Sequence variants of a minibinder against a DUF768 protein

The target was a DUF768 domain-containing protein from Pseudomonadota.

Target sequence: MTQEDPEKKGRSLELILDAWDTALADGEDPEVIASVAIYAAVADMVDRYGEEAVADFCATLPDRVRNGEFTLRANEP

Starting binder sequence: SSRLSGLTPEQQEQVARFVRENWPEIKEKALEVLDAMEESGYFDADDPVVIRAAFQMFVALVVLDYRERLLQ

All structures and binding effects described here were computed, not measured.

The first mutation, Q12L, replaced a glutamine in the binder's first helix that lay against target Pro30. The mutant was predicted to bind less avidly than the starting design, which remained the running best. It could not be placed reliably on the target, so contacts offered no explanation.

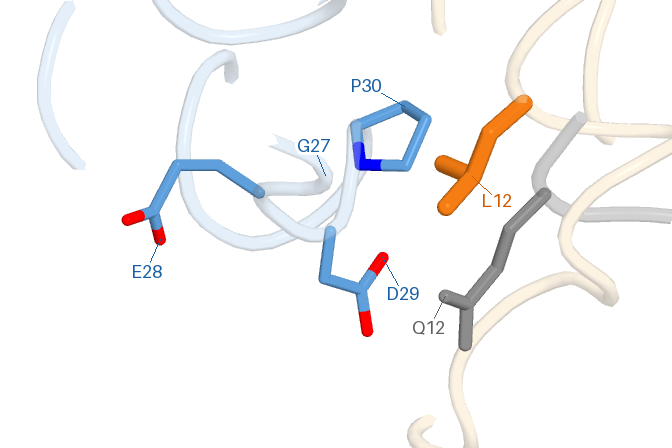
Q12L near target Glu28, Asp29 and Pro30, with the old side chain gray, the new one orange and target residues blue. Throughout, dashed lines are the polar contacts of just the one model drawn; the discussion ignores those that don't recur across predictions.

F18L changed a first-helix phenylalanine that rested on target Leu72. As modelled, this was a large loss for binding. The mutant's placement was again uncertain, leaving the cause unresolved.

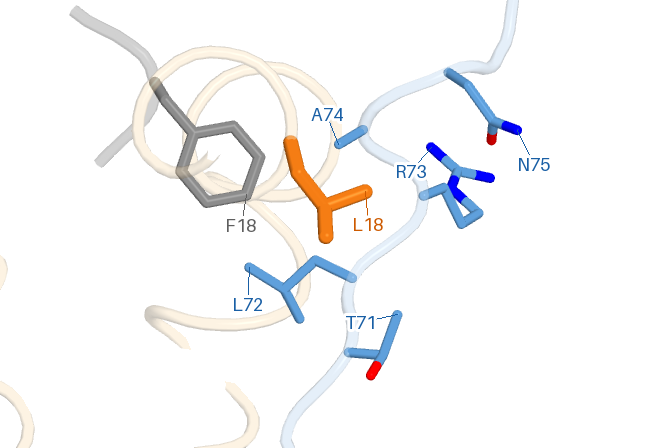
F18L laid onto the earlier design's pose, near target Leu72 and Asn75.

W23R+F55G replaced two aromatic residues: first-helix Trp23, which touched target Leu17, and second-helix Phe55, which covered target Leu13, Ile16 and Leu17. Predicted affinity increased greatly, and this mutant became the running best. Arg23 kept the Leu17 contact, formed salt bridges with target Glu14, Asp18 and Asp21, and hydrogen-bonded to the Glu14 backbone. Gly55 only grazed the target, while binder Val59 reached Ile16. Arginine plausibly suited this acidic helix face, but neither mutation was tested alone, so the credit could not be divided.

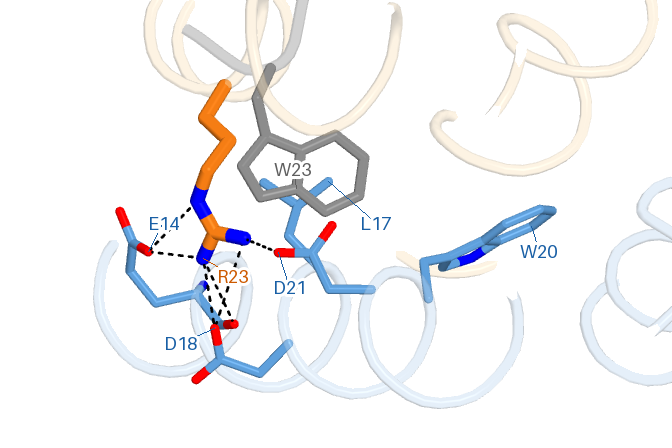
W23R with target Glu14, Leu17, Asp18 and Asp21.

L7I altered a binder loop leucine touching target Pro30. Its computed effect on binding was neutral, and it was not kept. Isoleucine made the same contact, suggesting that either hydrophobic shape served.

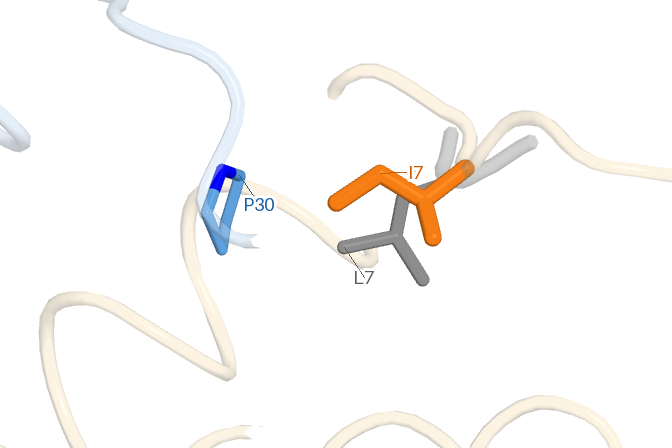
L7I beside target Pro30.

V59A shortened a second-helix valine that contacted target Ile16, Leu17 and Trp20. The mutant was expected to bind far less avidly than the running best. Alanine retained only Trp20, and binder Arg23 lost its salt bridge to target Asp21. Removing the branched side chain probably left this spot underfilled.

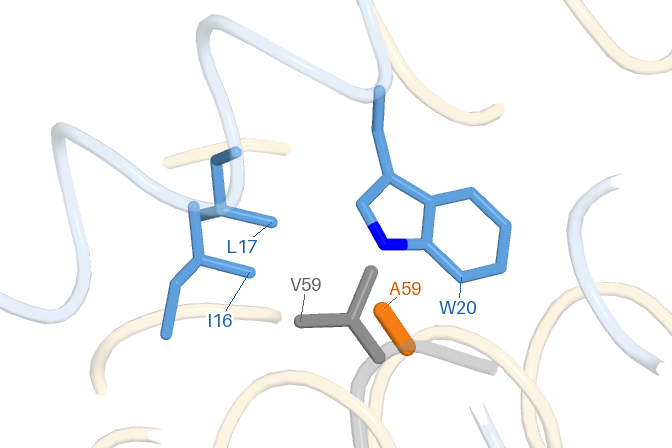
V59A with target Ile16, Leu17 and Trp20.

I26Y enlarged a first-helix residue lying between target Leu17 and Leu72. In the prediction it was a non-event for binding, and isoleucine stayed. Tyrosine touched both leucines, so the site apparently had room for a ring without rewarding one.

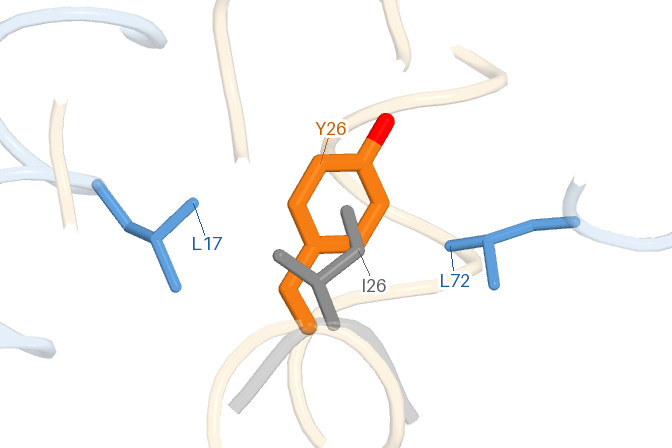
I26Y with target Leu17 and Leu72.

L61V trimmed a second-helix leucine set against Phe70 in a target loop. Modelled affinity was maintained, and the running best stood. Valine still reached Phe70, which may explain the tolerance.

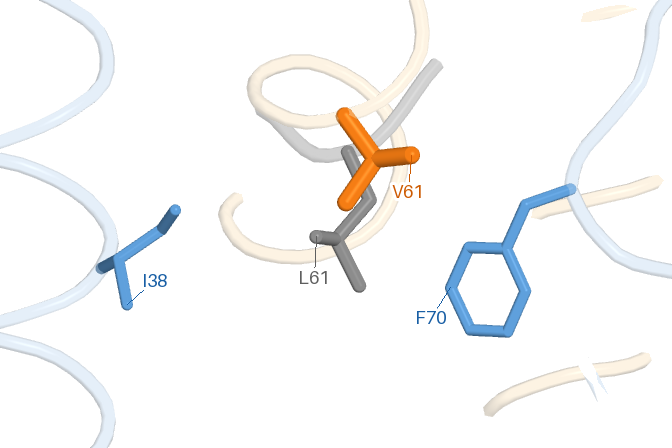
L61V near target Ile38 and Phe70.

A60I added bulk where a second-helix alanine met target Ala34 and Ile38. The predicted effect on binding was strongly negative. Isoleucine also touched target Trp20 and Ala37, but binder Ala53 lost target Ala41, and binder Arg23 lost target Asp21. The larger side chain likely wedged closely fitted helices apart.

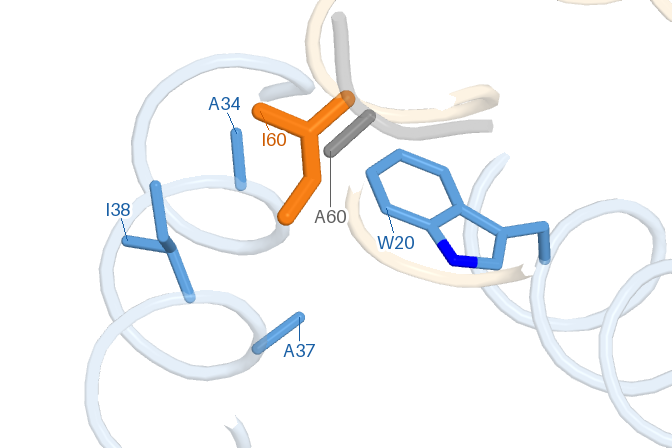
A60I among target Trp20, Ala34, Ala37 and Ile38.

V63L lengthened a second-helix valine resting on target Trp20. The mutant was predicted to bind much less avidly than the running best. Leucine kept that contact, but binder Ile26 and Lys27 lost target Leu17, and binder Val15 lost target Leu24. The extra length may have displaced the binder's first helix.

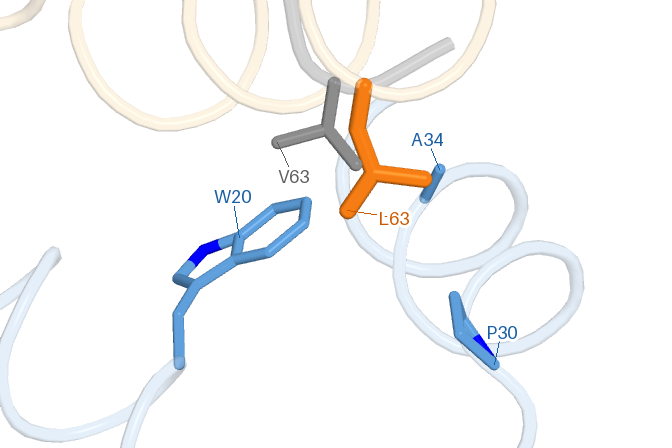
V63L with target Trp20, Pro30 and Ala34.

P24E replaced a first-helix proline that had no consistent partner on the target. By the calculation, it made little difference to binding, and it was left out. The glutamate lay near target Glu14, but any repulsion between the like charges was apparently small or offset.

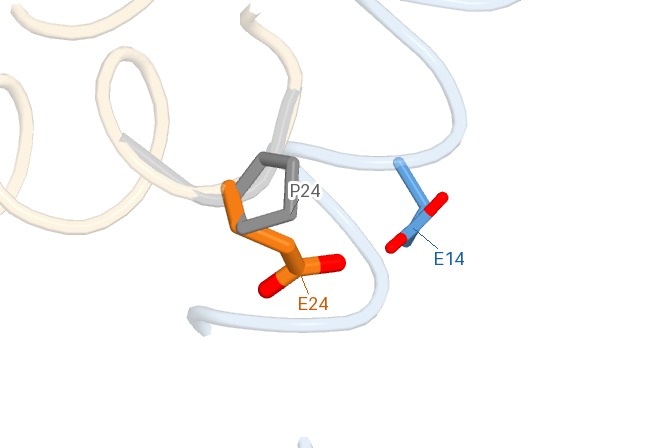
P24E near target Glu14.

Y42K+Q56L changed loop Tyr42, which touched target Ala53 and hydrogen-bonded to target Asp56, and second-helix Gln56, which met target Ile16, Ala37 and Ala41. Expected affinity held level with the running best, and neither mutation was retained. Lysine formed a salt bridge with Asp56, and leucine kept the glutamine's neighbours. One polar interaction may simply have substituted for another.

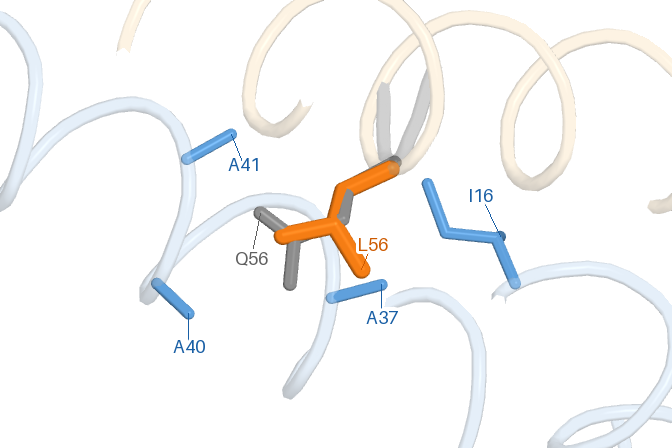
Q56L with target Ile16, Ala37 and Ala41.

Q56S shrank the same binder glutamine facing target Ile16, Ala37 and Ala41. The modelled effect was neutral, and glutamine remained. Serine scarcely reached those residues, implying that close packing here contributed little.

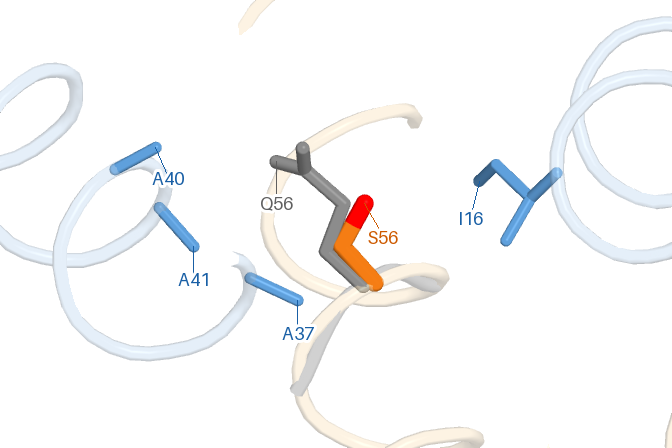
Q56S with target Ile16, Ala37 and Ala41.

F18Q+R67A replaced binder Phe18, on target Leu72, and second-helix Arg67, which formed a salt bridge with target Glu31. The mutant was expected to bind much as the running best did, and was set aside. Gln18 hydrogen-bonded to target Asn75. Ala67 touched Glu31 without the salt bridge, while binder Ser5 and the Gly6 backbone gained hydrogen bonds to that glutamate. These new bonds may have compensated for the lost contacts.

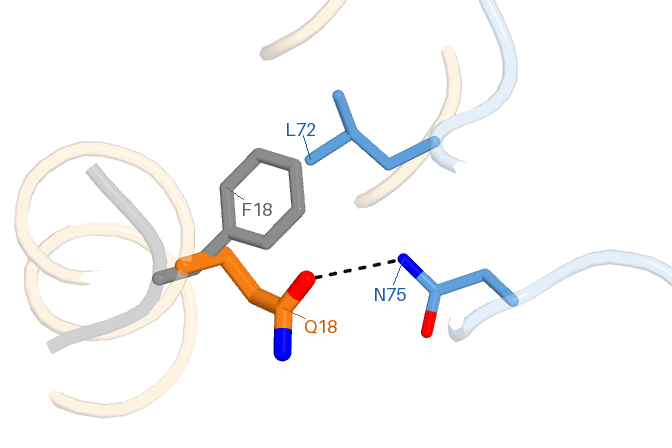
F18Q with target Leu72 and Asn75.

V59T put a hydroxyl in place of a methyl on the binder valine touching target Ile16, Leu17 and Trp20. This was a predicted gain for binding, and it joined the running best. Threonine touched only Trp20, while binder Arg23 gained a hydrogen bond to the Leu17 backbone. Alanine had lost the same direct contacts and fared very differently, so perhaps threonine's branched shape preserved the fit while its polarity suited the surroundings.

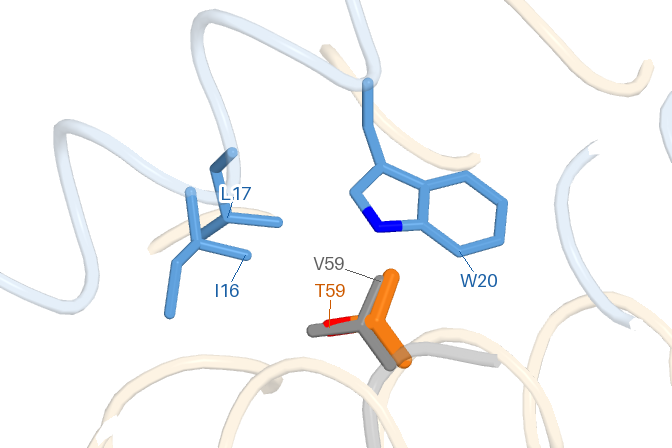
V59T with target Ile16, Leu17 and Trp20.

F18D introduced an acid where the binder's phenylalanine lay on target Leu72. Computed affinity decreased sharply relative to the running best. Aspartate made no lasting target contact. Since leucine had also fared poorly and glutamine had been tolerated alongside R67A, hydrophobicity alone did not explain this position; side-chain reach may have mattered.

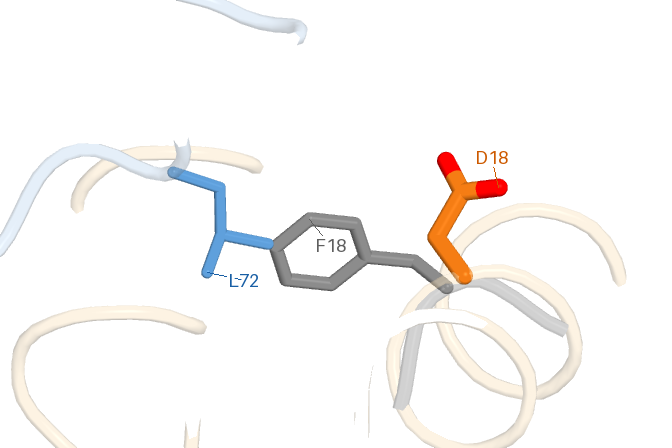
F18D beside target Leu72.

Q56F+L61V changed binder Gln56, which now touched target Ile16 and Ala37 and hydrogen-bonded to target Trp20, and binder Leu61, on target Phe70. The effect on predicted binding was strongly negative. Both new residues kept the packing, but the Trp20 bond vanished, and binder Val62 and Asp65 lost target Phe70 and Thr71, respectively. L61V alone had been neutral in an earlier background, making crowding by the ring the likelier cause.

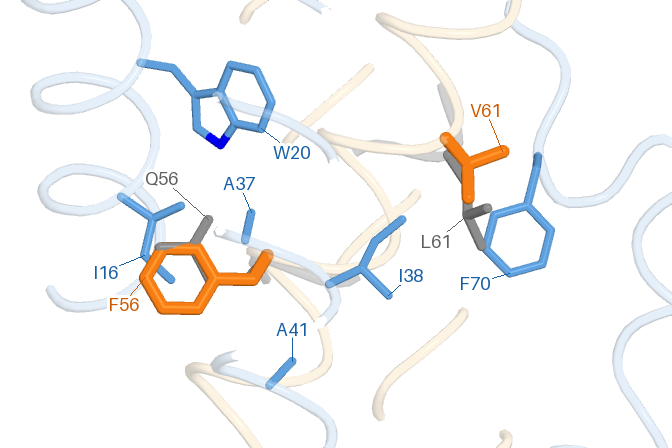
Q56F+L61V with target Ile16, Trp20, Ala37 and Phe70.

V15I+Q56Y altered first-helix Val15, against target Leu24 and Pro30, and again the glutamine bonded to target Trp20. The mutant was modelled as binding far less avidly than the running best. Isoleucine kept the valine's partners, while tyrosine lost the hydrogen bond and spread onto target Ala40 and Ala41. This again suggested too little room for a ring at binder position 56, although V15I was never isolated.

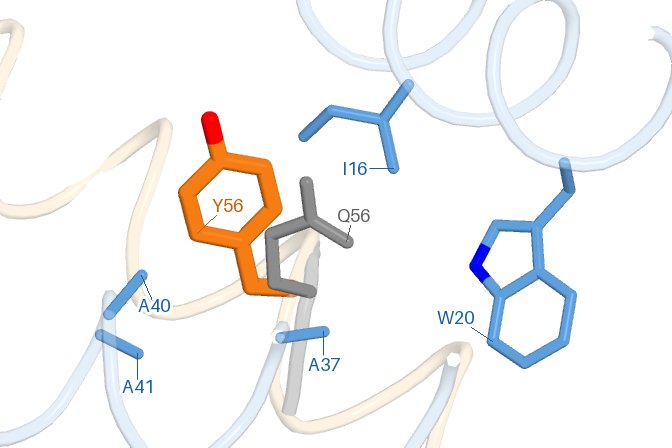
Q56Y with target Ile16, Trp20, Ala37, Ala40 and Ala41.

D47Y replaced a binder loop aspartate that formed a salt bridge with target Arg48 and a hydrogen bond with target Tyr49. As computed, it was a heavy loss for binding. Tyrosine merely leaned on Arg48, which probably could not replace those polar interactions.

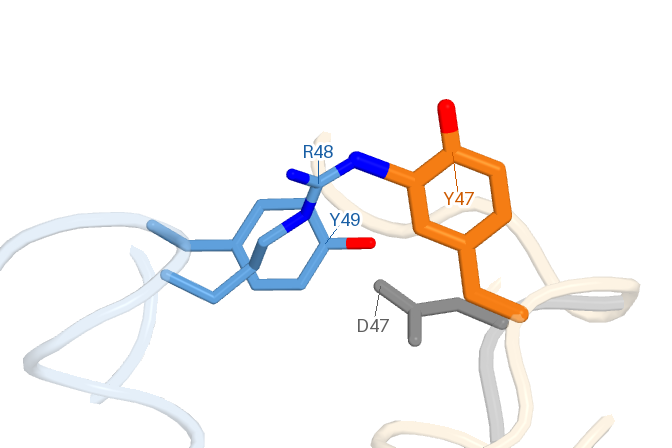
D47Y with target Arg48 and Tyr49.

F58V reduced a second-helix phenylalanine lying against target Phe70. Predicted affinity increased over the running best, and the mutation was kept. Valine still touched Phe70, and binder Val33 now reached target Phe57 and Phe70. Removing the ring may have let the binder's first helix settle closer.

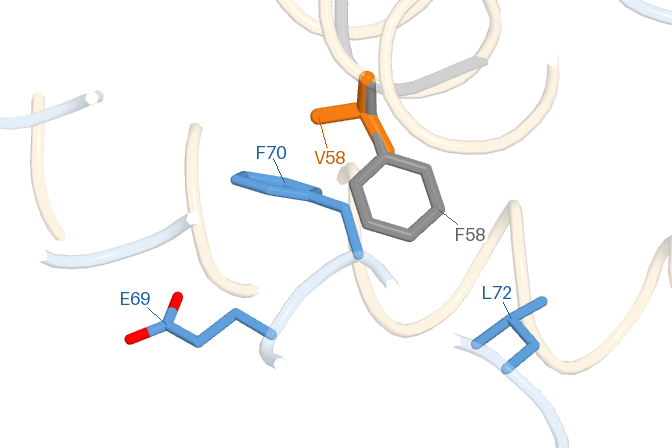
F58V near target Glu69, Phe70 and Leu72.

The best design overall carried W23R+F55G+F58V+V59T and was predicted to bind far better than the start, with a confidently modelled interface.

Final binder sequence: SSRLSGLTPEQQEQVARFVRENRPEIKEKALEVLDAMEESGYFDADDPVVIRAAGQMVTALVVLDYRERLLQ

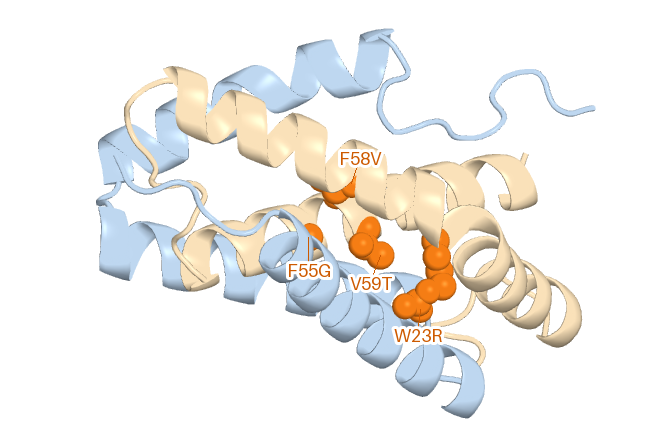
The whole final complex, with the target pale blue, the binder pale orange and side chains differing from the start as orange spheres.

Taken together, the predictions favored a binder that matched the target's charged patches. That meant arginine at position 23, tested only together with Gly55, facing target Glu14, Asp18 and Asp21, and aspartate at 47 facing target Arg48 and Tyr49. Along the binder's second helix they favored compact side chains: valine at 58 against target Phe70, threonine at 59 and valine at 63 against target Trp20, and alanine at 60 against target Ala34 and Ile38. Phenylalanine at 18 suited target Leu72, with glutamine tolerated in the company of R67A.

The substitutions tried at binder positions 7, 24 and 26 left predicted binding about level, as did L61V alone and the nonaromatic replacements at 56. The choices to avoid, by these predictions, were extra bulk at 60 or 63, alanine at 59, leucine at 12, leucine or aspartate at 18, tyrosine at 47 and, probably, an aromatic ring at 56.